Designing an antibody Fv against a Nitrospira putative gamma-glutamylcyclotransferase

This largely helical site mixes aromatic and aliphatic side chains with histidines and charged groups. A binder must cover the nonpolar surface while offering partners to the polar groups it takes out of water. The target is a putative gamma-glutamylcyclotransferase from unclassified Nitrospira.

Target sequence: MTPVFTYGTLEIPEVMEAVTGQVWASAEAWAKGFAKFLLKGRIYPGMTAVQGSICSGRVYYHIDRRTLEVLDAFEDEVYTRESIEVEVAEGRSLQAYAYLIPPDRRECLTSTSWQPDEFKSKHLVHYLEACKTFHRQLMHGSHPI

Starting Fv: VH: QVQLQQSRAELARPGASVKMSCKASGYTFTYYIIQWVKQRPGQALEWIGYIVPDSGNTKNNQKFKDKATLTADKSSSTAYMQLSSLTSDDSAVYYCARLGVLNQYWGQGTTLTVSS VL: DIVLTQSPAILSVTPGDSVSLSCRASQSVGLSLHWYQQRSHESPRLLITYVLLRASGIPSRFSGNGSGTDFTLNINSVETEDFGMYFCQQVSSTPYTFGGGTKLEIK

Backbone model:
């Protein structure tokens, strides 16, 4: 059981549920020393190390190994899964996995901030259908990850 | 970096069988399904089916149920399609494609020519 | 099987024109509709997934809309590299059928 910090489309609980097939306990969280930017040619962001920055997101608690493998399969190949320190309410910190853009792939990022309200209004309904299809196709294998 | 490299063009006689390959690289082979598509010259694409490489489970177009057999070899990261009882109608370009959530990667195609 | 009917079969345009390509399904496919470009002697290239989500690296001049049975691919200000074949595919139910295609050609 491992915490996972999200800062893009998976920060939206409906997306996380569509991808994993279940609801997870979660809370707002912050990653100090990171910032997120829109990925080139995509509708979702990447997070990379930026001194002095803070990236807001959501941490999901109690992610099991099987679900972590589902998330690994779901995430774009440009990301690397790493353990980072995140803050939750009242200054409490914990270690969580996050899907990052490593320094040697920084050129995959634009300088544009990701616009979550624009994503929700224009793309979310269709994106949820893609996520549900991903989940169904993964479950067609009927194989424990 | 994701790449699907398909096997070379095939020439076959009616009644024979051929087995084509689709070698994947640049990603975790077992994470994504592989679909196969047929295209005769100047014609539309026809969906043959897909395979789930992790389990070997398939979904097949009923039209191709006795024609195409889909398999995968995890150790070599390679998907295969065997076509049996070949006729001239099987002469086409055959594509494999890795399906993802929002992106796809297509092989370059394998041309099959069936002639007497 | 779900039949996808594309129209027109051929669309002749000058670079800079804006065009719309139609795809109609014989029964509802919800939002499970993809668009592909295929240039001569090339593999298909995914343009739009789930009606309106652009695939990675696809320029913003490509857009889609529709739901259920009626779908449109829009190309705003056609560029010379856009000429070729365009196909729709439904992924609502197997077999995941394709449309017959629209040829976009220079006028």
């Amino acid at each position: 059981m491992t915490p996972v910090f999200t800062y893009g489309t998976l920060e939206i609980p409906e997306v996380m549920e569509a991808v994993t097939g279940q609801v997870w306990a979660s809370a707002e969280a912050w990653a100090k020393g990171f910032a997120k930017f829109l990925l080139k040619g995509r509708i979702y962001p990447g997070m990379t190390a930026v001194q002095g920055s803070i990236c807001s997101g959501r941490v999901y608690y109690h992610i099991d190994r099987r679900t972590l493998e589902v998330l690994d399969a779901f995430e774009d190949e440009v990301y690397t899964r790493e353990s980072i320190e995140v803050e939750v309410a009242e200054g409490r910190s914990l270690q969580a996995y996050a899907y990052l853009i490593p320094p040697d792939r920084r050129e995959c990022l634009t300088s544009t901030s990701w616009q979550p309200d624009e994503f929700k209004s224009k793309h979310l309904v269709h994106y949820l259908e893609a996520c549900k299809t991903f989940h169904r196709q993964l479950m067609h294998g009927s194989h424990p990850i | 970096q994701v790449q699907l490299q398909q096997s070379r063009a095939e020439l076959a006689r009616p009644g024979a069988s051929v087995k084509m390959s689709c070698k994947a690289s640049g990603y975790t082979f077992t994470y994504y399904i592989i679909q196969w598509v047929k295209q005769r010259p100047g014609q539309a694409l026809e969906w043959i089916g897909y395979i789930v490489p992790d389990s070997g489970n398939t979904k097949n177009n009923q039209k191709f149920k006795d024609k195409a057999t889909l398999t995968a070899d995890k150790s070599s990261s390679t998907a295969y399609m065997q076509l049996s009882s070949l006729t001239s109608d099987d002469s086409a370009v055959y594509y494999c494609a890795r399906l993802g959530v929002l992106n796809q990667y297509w092989g370059q195609g394998t041309t099959l020519t069936v002639s007497s | 099987d779900i039949v996808l009917t594309q129209s027109p079969a051929i669309l002749s345009v000058t670079p800079g024109d804006s065009v719309s390509l139609s795809c109609r399904a014989s029964q509802s496919v919800g939002l499970s509709l993809h668009w592909y470009q295929q240039r001569s002697h090339e593999s298909p290239r995914l343009l739009i997934t789930y009606v309106l989500l652009r695939a990675s690296g696809i320029p913003s001049r490509f857009s889609g809309n529709g739901s259920g049975t009626d779908f449109t691919l829009n190309i705003n200000s056609v560029e010379t590299e856009d000429f070729g074949m365009y196909f729709c595919q439904q992924v609502s139910s197997t077999p995941y059928t394709f449309g017959g295609g629209t040829k976009l050609e220079i006028k």

Binder residues carry HC (heavy chain) or LC (light chain), and unprefixed residues belong to the target. Numbering is sequential along each chain. All structures and binding effects here are calculated and still need testing by experiment.

At the start, HC V101 and HC L102 of CDR-H3 meet a hydrophobic patch, CDR-L2 lies along the helix bearing H126, and HC R98 forms a salt bridge with E77. Each design is made from, and compared with, the best so far: the incumbent.

1. What do HC Y32M and LC Y50F do? Prediction: The pair is expected to reduce affinity. In CDR-H1, methionine trades a hydrogen bond to the A73 backbone for packing against A73 and L138. In CDR-L2, phenylalanine still meets A130 and T133, but leaves E129 and lacks the hydroxyl that bonds to T133. The lost bonds may matter, although the whole pose also shifts.

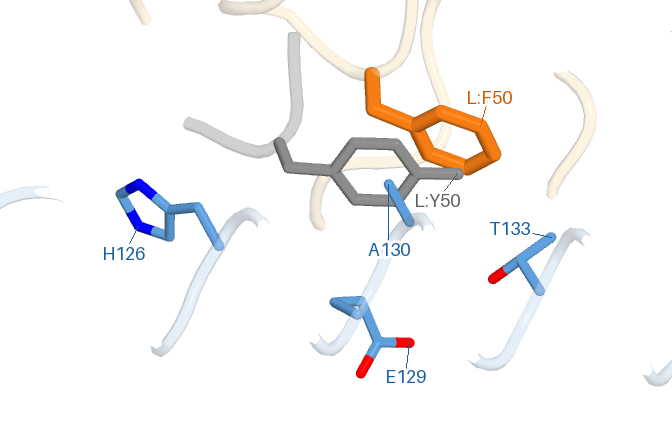
LC Y50F near H126, E129, A130 and T133, with the old side chain gray, the new one orange and target residues blue. Each close-up shows one of several predicted models, with close polar atoms joined by dashes; the text counts only contacts that most of the models share.

2. How do LC L52I and LC T94Y fare? Prediction: The modelled interface improves, and both mutations are kept. Isoleucine in CDR-L2 rests on H126 as leucine does, while LC V51 loses that contact. In CDR-L3, tyrosine just reaches R136, where threonine has no steady partner. These small changes do not clearly explain the gain.

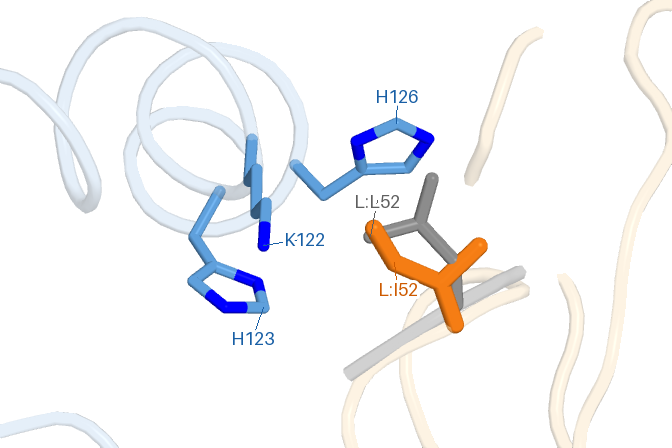
LC L52I beside K122, H123 and H126.

3. What follows from LC G30S and LC L31H in CDR-L1? Prediction: This design is expected to bind more tightly and becomes the incumbent. Serine adds a hydrogen bond to E129 where glycine has no steady contact. Histidine keeps leucine's contact with H126, exchanges V125 for E129, and bonds to E129 through its backbone. LC S32 also bonds to E129. Supplying this carboxylate with donors plausibly outweighs the loss of the bond from HC Y32 to A73.

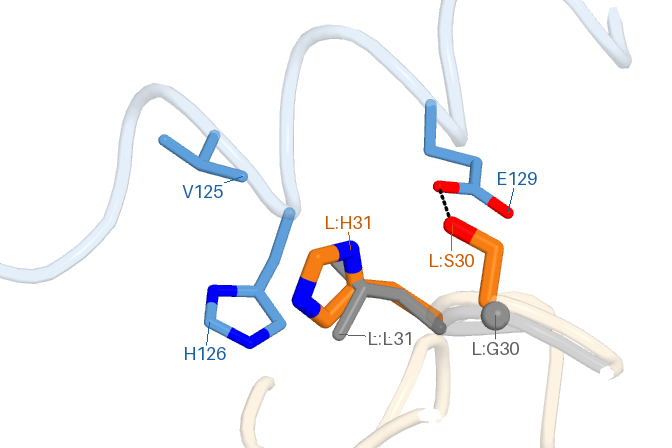
LC L31H and LC G30S with V125, H126 and E129.

4. What happens with HC L102P and LC I52L? Prediction: The calculation strongly disfavors them and finds no reliable pose. In the incumbent, HC L102 touches Y127 and LC I52 touches H126. Since the LC mutation only restores the starting residue, proline is the likelier cause, perhaps by constraining CDR-H3.

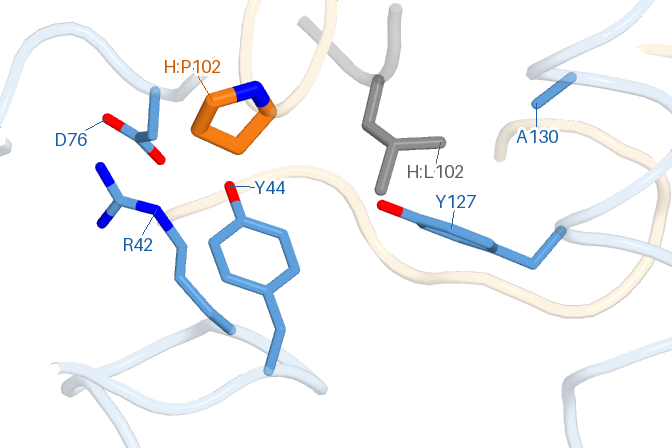
HC L102P, overlaid on the incumbent's pose, near R42, Y44, Y127 and A130.

5. How about HC S55D with HC L102G? Prediction: A large loss of affinity is expected, and the binder cannot be placed with confidence. Aspartate adds charge in CDR-H2, where serine skims H140 and G141, and glycine removes the side chain that meets Y127. Either could contribute.

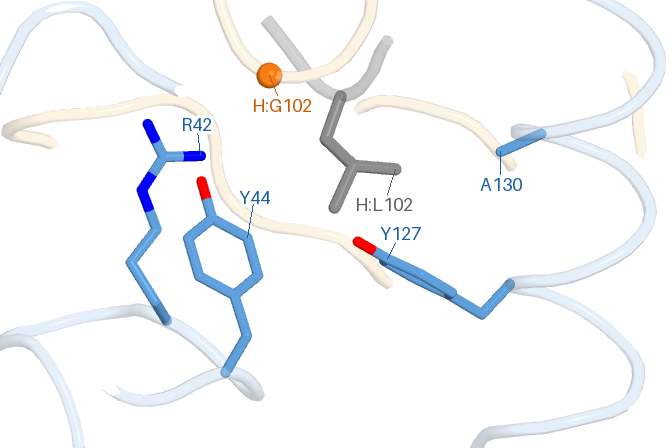
HC L102G with R42, Y44, Y127 and A130.

6. What is the effect of HC T58K and HC Y105L? Prediction: Computed binding is essentially unchanged, so the incumbent stays. Threonine in CDR-H2 grazes H140 and tyrosine in CDR-H3 grazes E77, whereas neither replacement holds a contact. HC N57 also loses its bond to the G141 backbone. These contacts appear to contribute little.

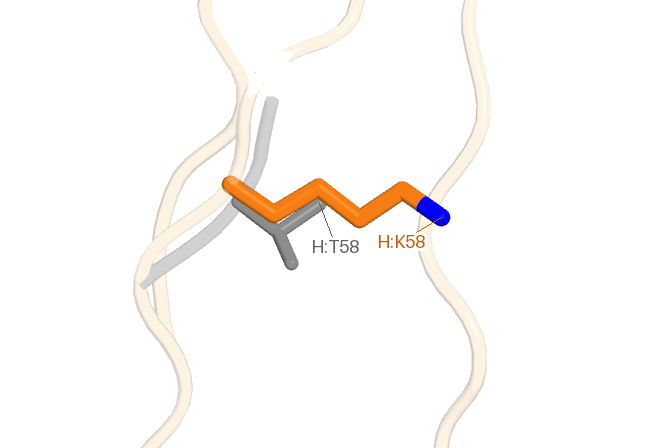
HC T58K, with no target residue near enough to draw.

7. What comes of LC H31Y and LC Y96Q? Prediction: The design is predicted to bind more weakly. Tyrosine in CDR-L1 lies against V125 and H126, and the bonds from LC positions 30 and 31 to E129 vanish. Glutamine in CDR-L3 only brushes Q137, giving up tyrosine's hydrogen bonds to R136 and Q137, and LC V91 loses its backbone bond to R136. New HC contacts with A73 and Y44 apparently cannot compensate.

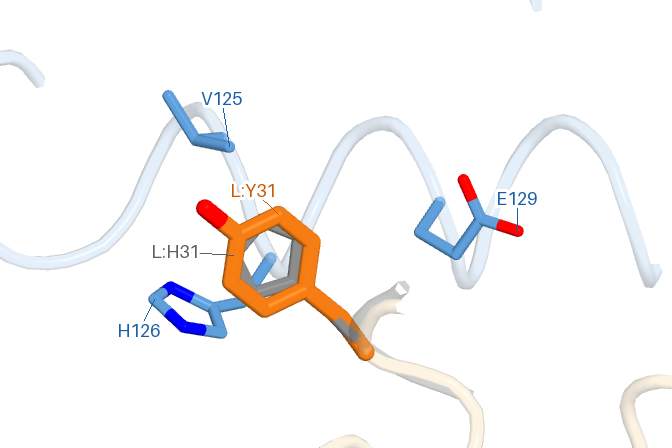
LC H31Y beside V125, H126 and E129.

8. How does HC S55T combine with HC L102G? Prediction: The modelled interface deteriorates sharply. Threonine sits against G141 and S142, making firmer contact than serine, but glycine leaves Y127. HC V101 also loses A130, and LC Y96 its bond to R136. Every design that replaces HC L102 fares very poorly, suggesting that this leucine matters, although it is never mutated alone.

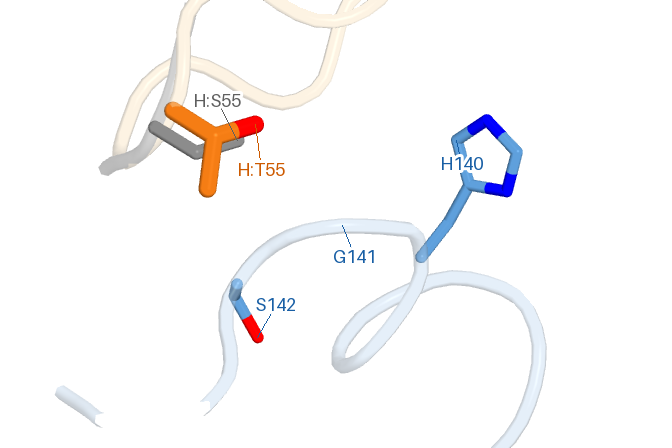
HC S55T near H140, G141 and S142.

9. What do LC S30R and LC I52R bring? Prediction: They are expected to reduce affinity greatly. LC R30 replaces serine's hydrogen bond to E129 with a salt bridge, and LC R52 keeps contact with H126. However, LC H31 loses its backbone bond to E129, LC Y50 its contact with H126, and LC Y96 its bond to R136. The long, charged side chains may unsettle the surrounding fit.

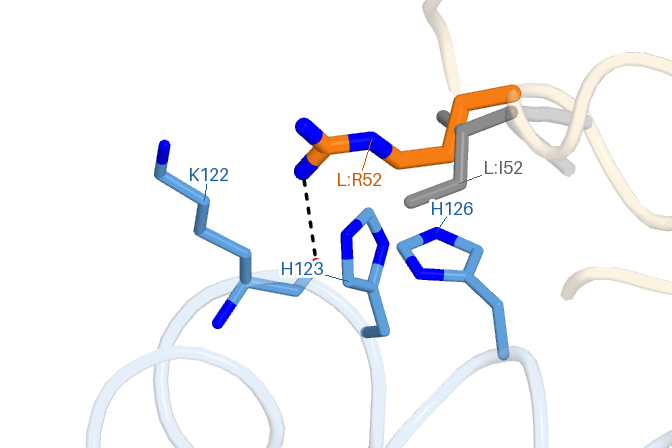
LC I52R with K122, H123 and H126.

10. Where do HC Y31F and HC S55V lead? Prediction: The pair is disfavored by the calculation. Phenylalanine in CDR-H1 keeps tyrosine's contacts with D72 and A73, and valine, like serine, only skims the area around G141. The local contacts explain little, but across the interface, LC S30 and LC H31 lose bonds to E129, and LC Y96 to R136.

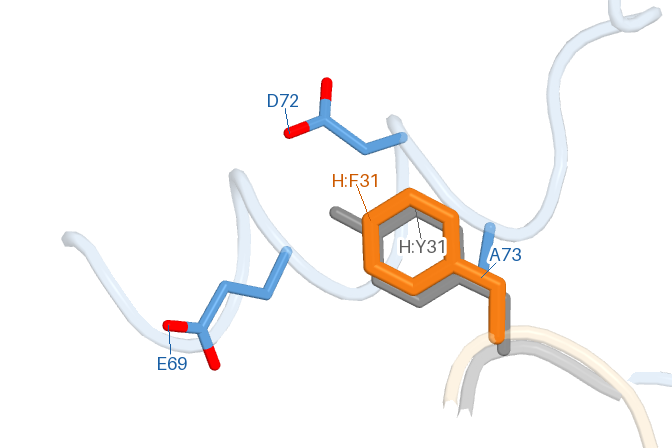
HC Y31F near E69, D72 and A73.

11. What changes with HC Y32D and LC Y94R? Prediction: Weaker binding is expected. Aspartate replaces a lightly touching ring with a negative charge close to E77. Arginine finds no steady partner, whereas the incumbent's LC Y94 now hydrogen-bonds to R136. Like charges may repel at both sites. HC Y50 also loses contact with Q137, and LC Y50 its packing against H126 and T133.

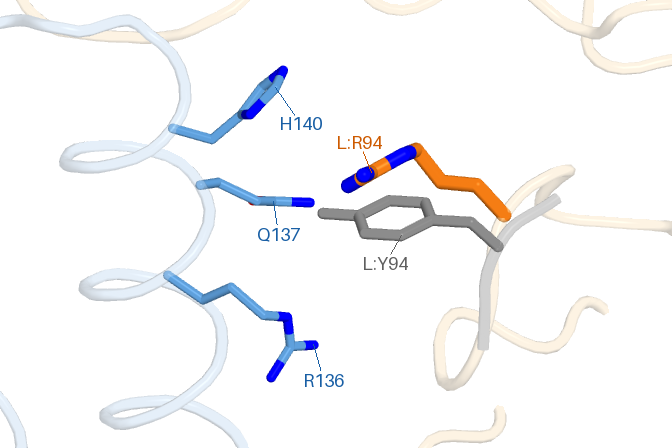
LC Y94R beside R136, Q137 and H140.

12. How do HC V101D and LC L53N perform? Prediction: They are heavily disfavored, with no dependable modelled pose. In the incumbent, valine nestles against F74, A130 and F134, and leucine in CDR-L2 against H123, H126 and Y127. Burying a carboxylate and an amide on these largely aromatic surfaces probably carries a high desolvation cost.

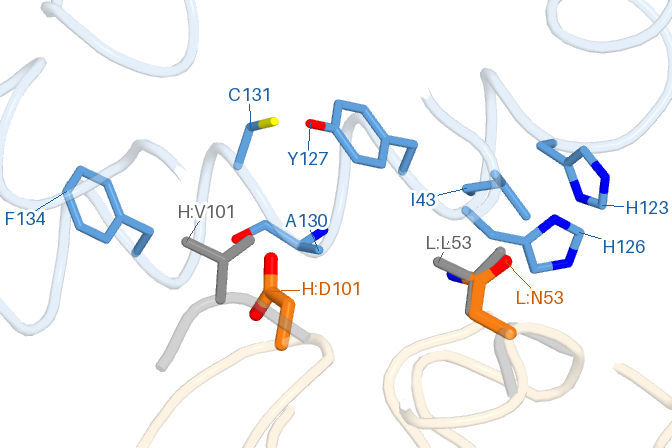
HC V101D and LC L53N, overlaid on the incumbent's pose, among I43, H123, H126, Y127, A130 and F134.

13. What results from HC T28V and LC L53F? Prediction: The pair is expected to enhance affinity and is carried forward. Phenylalanine keeps leucine's contacts with H123, H126 and Y127 and also reaches I43. Neither residue at HC position 28 in CDR-H1 holds a contact, so the larger ring is the likelier contributor, though it is not tested alone. LC Y94 gains packing against R136, while LC Y50 loses H126 and its bond to T133.

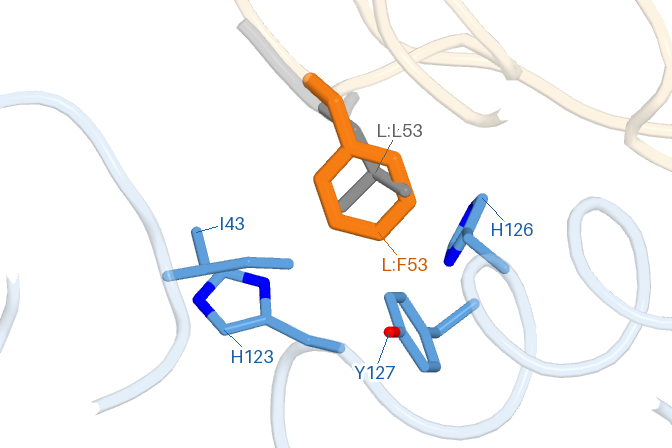
LC L53F with I43, H123, H126 and Y127.

14. What about HC Y31F with HC Y50N? Prediction: The modelled interface deteriorates, and the incumbent stays. Phenylalanine again keeps D72 and A73, but asparagine in CDR-H2 scarcely reaches Q137, on which tyrosine rests. LC Y94 and LC Y96 lose their bonds to R136, which may outweigh new contacts elsewhere with I43, E77 and E129.

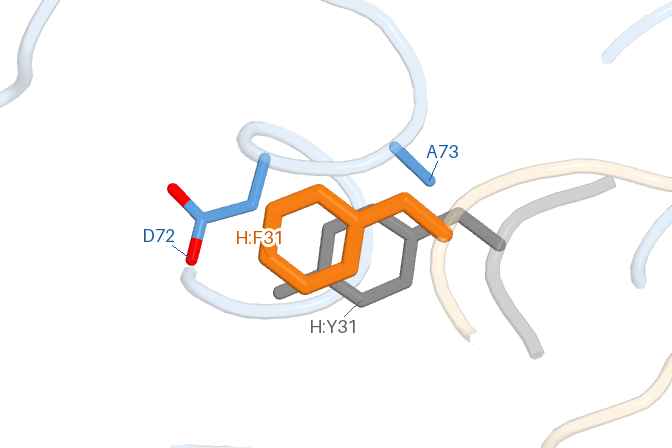
HC Y31F beside D72 and A73.

Design 13 is the best overall and is predicted to bind far more tightly than the start. It carries HC T28V, LC G30S, LC L31H, LC L52I, LC L53F and LC T94Y.

Final Fv: VH: QVQLQQSRAELARPGASVKMSCKASGYVFTYYIIQWVKQRPGQALEWIGYIVPDSGNTKNNQKFKDKATLTADKSSSTAYMQLSSLTSDDSAVYYCARLGVLNQYWGQGTTLTVSS VL: DIVLTQSPAILSVTPGDSVSLSCRASQSVSHSLHWYQQRSHESPRLLITYVIFRASGIPSRFSGNGSGTDFTLNINSVETEDFGMYFCQQVSSYPYTFGGGTKLEIK

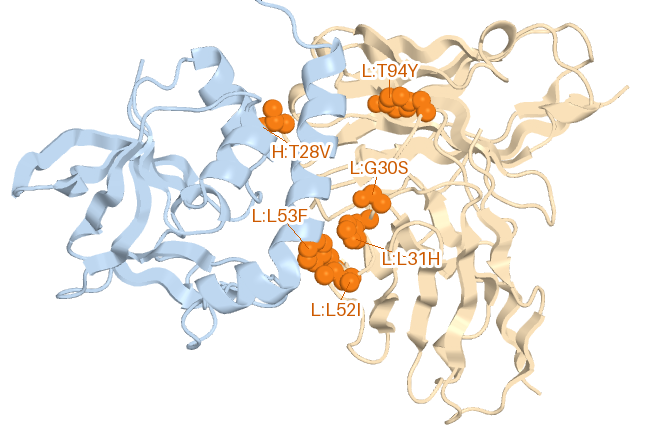
The whole final complex, with the target pale blue, the binder pale orange and side chains that differ from the start as orange spheres.

For this target, the predictions favor a hydrophobic center: HC V101 against F74, A130 and F134, HC L102 against Y127, and an aromatic ring at LC position 53 reaching from H126 to I43. Around it, they favor hydrogen-bonding residues, with LC S30, LC H31 and LC S32 surrounding E129, and tyrosines at LC positions 94 and 96 engaging R136. HC Y31 and HC Y50 provide flanking aromatic contacts, and HC R98, never mutated, retains its salt bridge to E77.

The calculation disfavors designs with glycine, proline or polar residues in the hydrophobic center, like charges near E77 or R136, or arginines at LC positions 30 and 52. Because the mutations come in pairs, each of these preferences is an inference. Judge any new contact by whether the bonds to E129 and R136 survive it.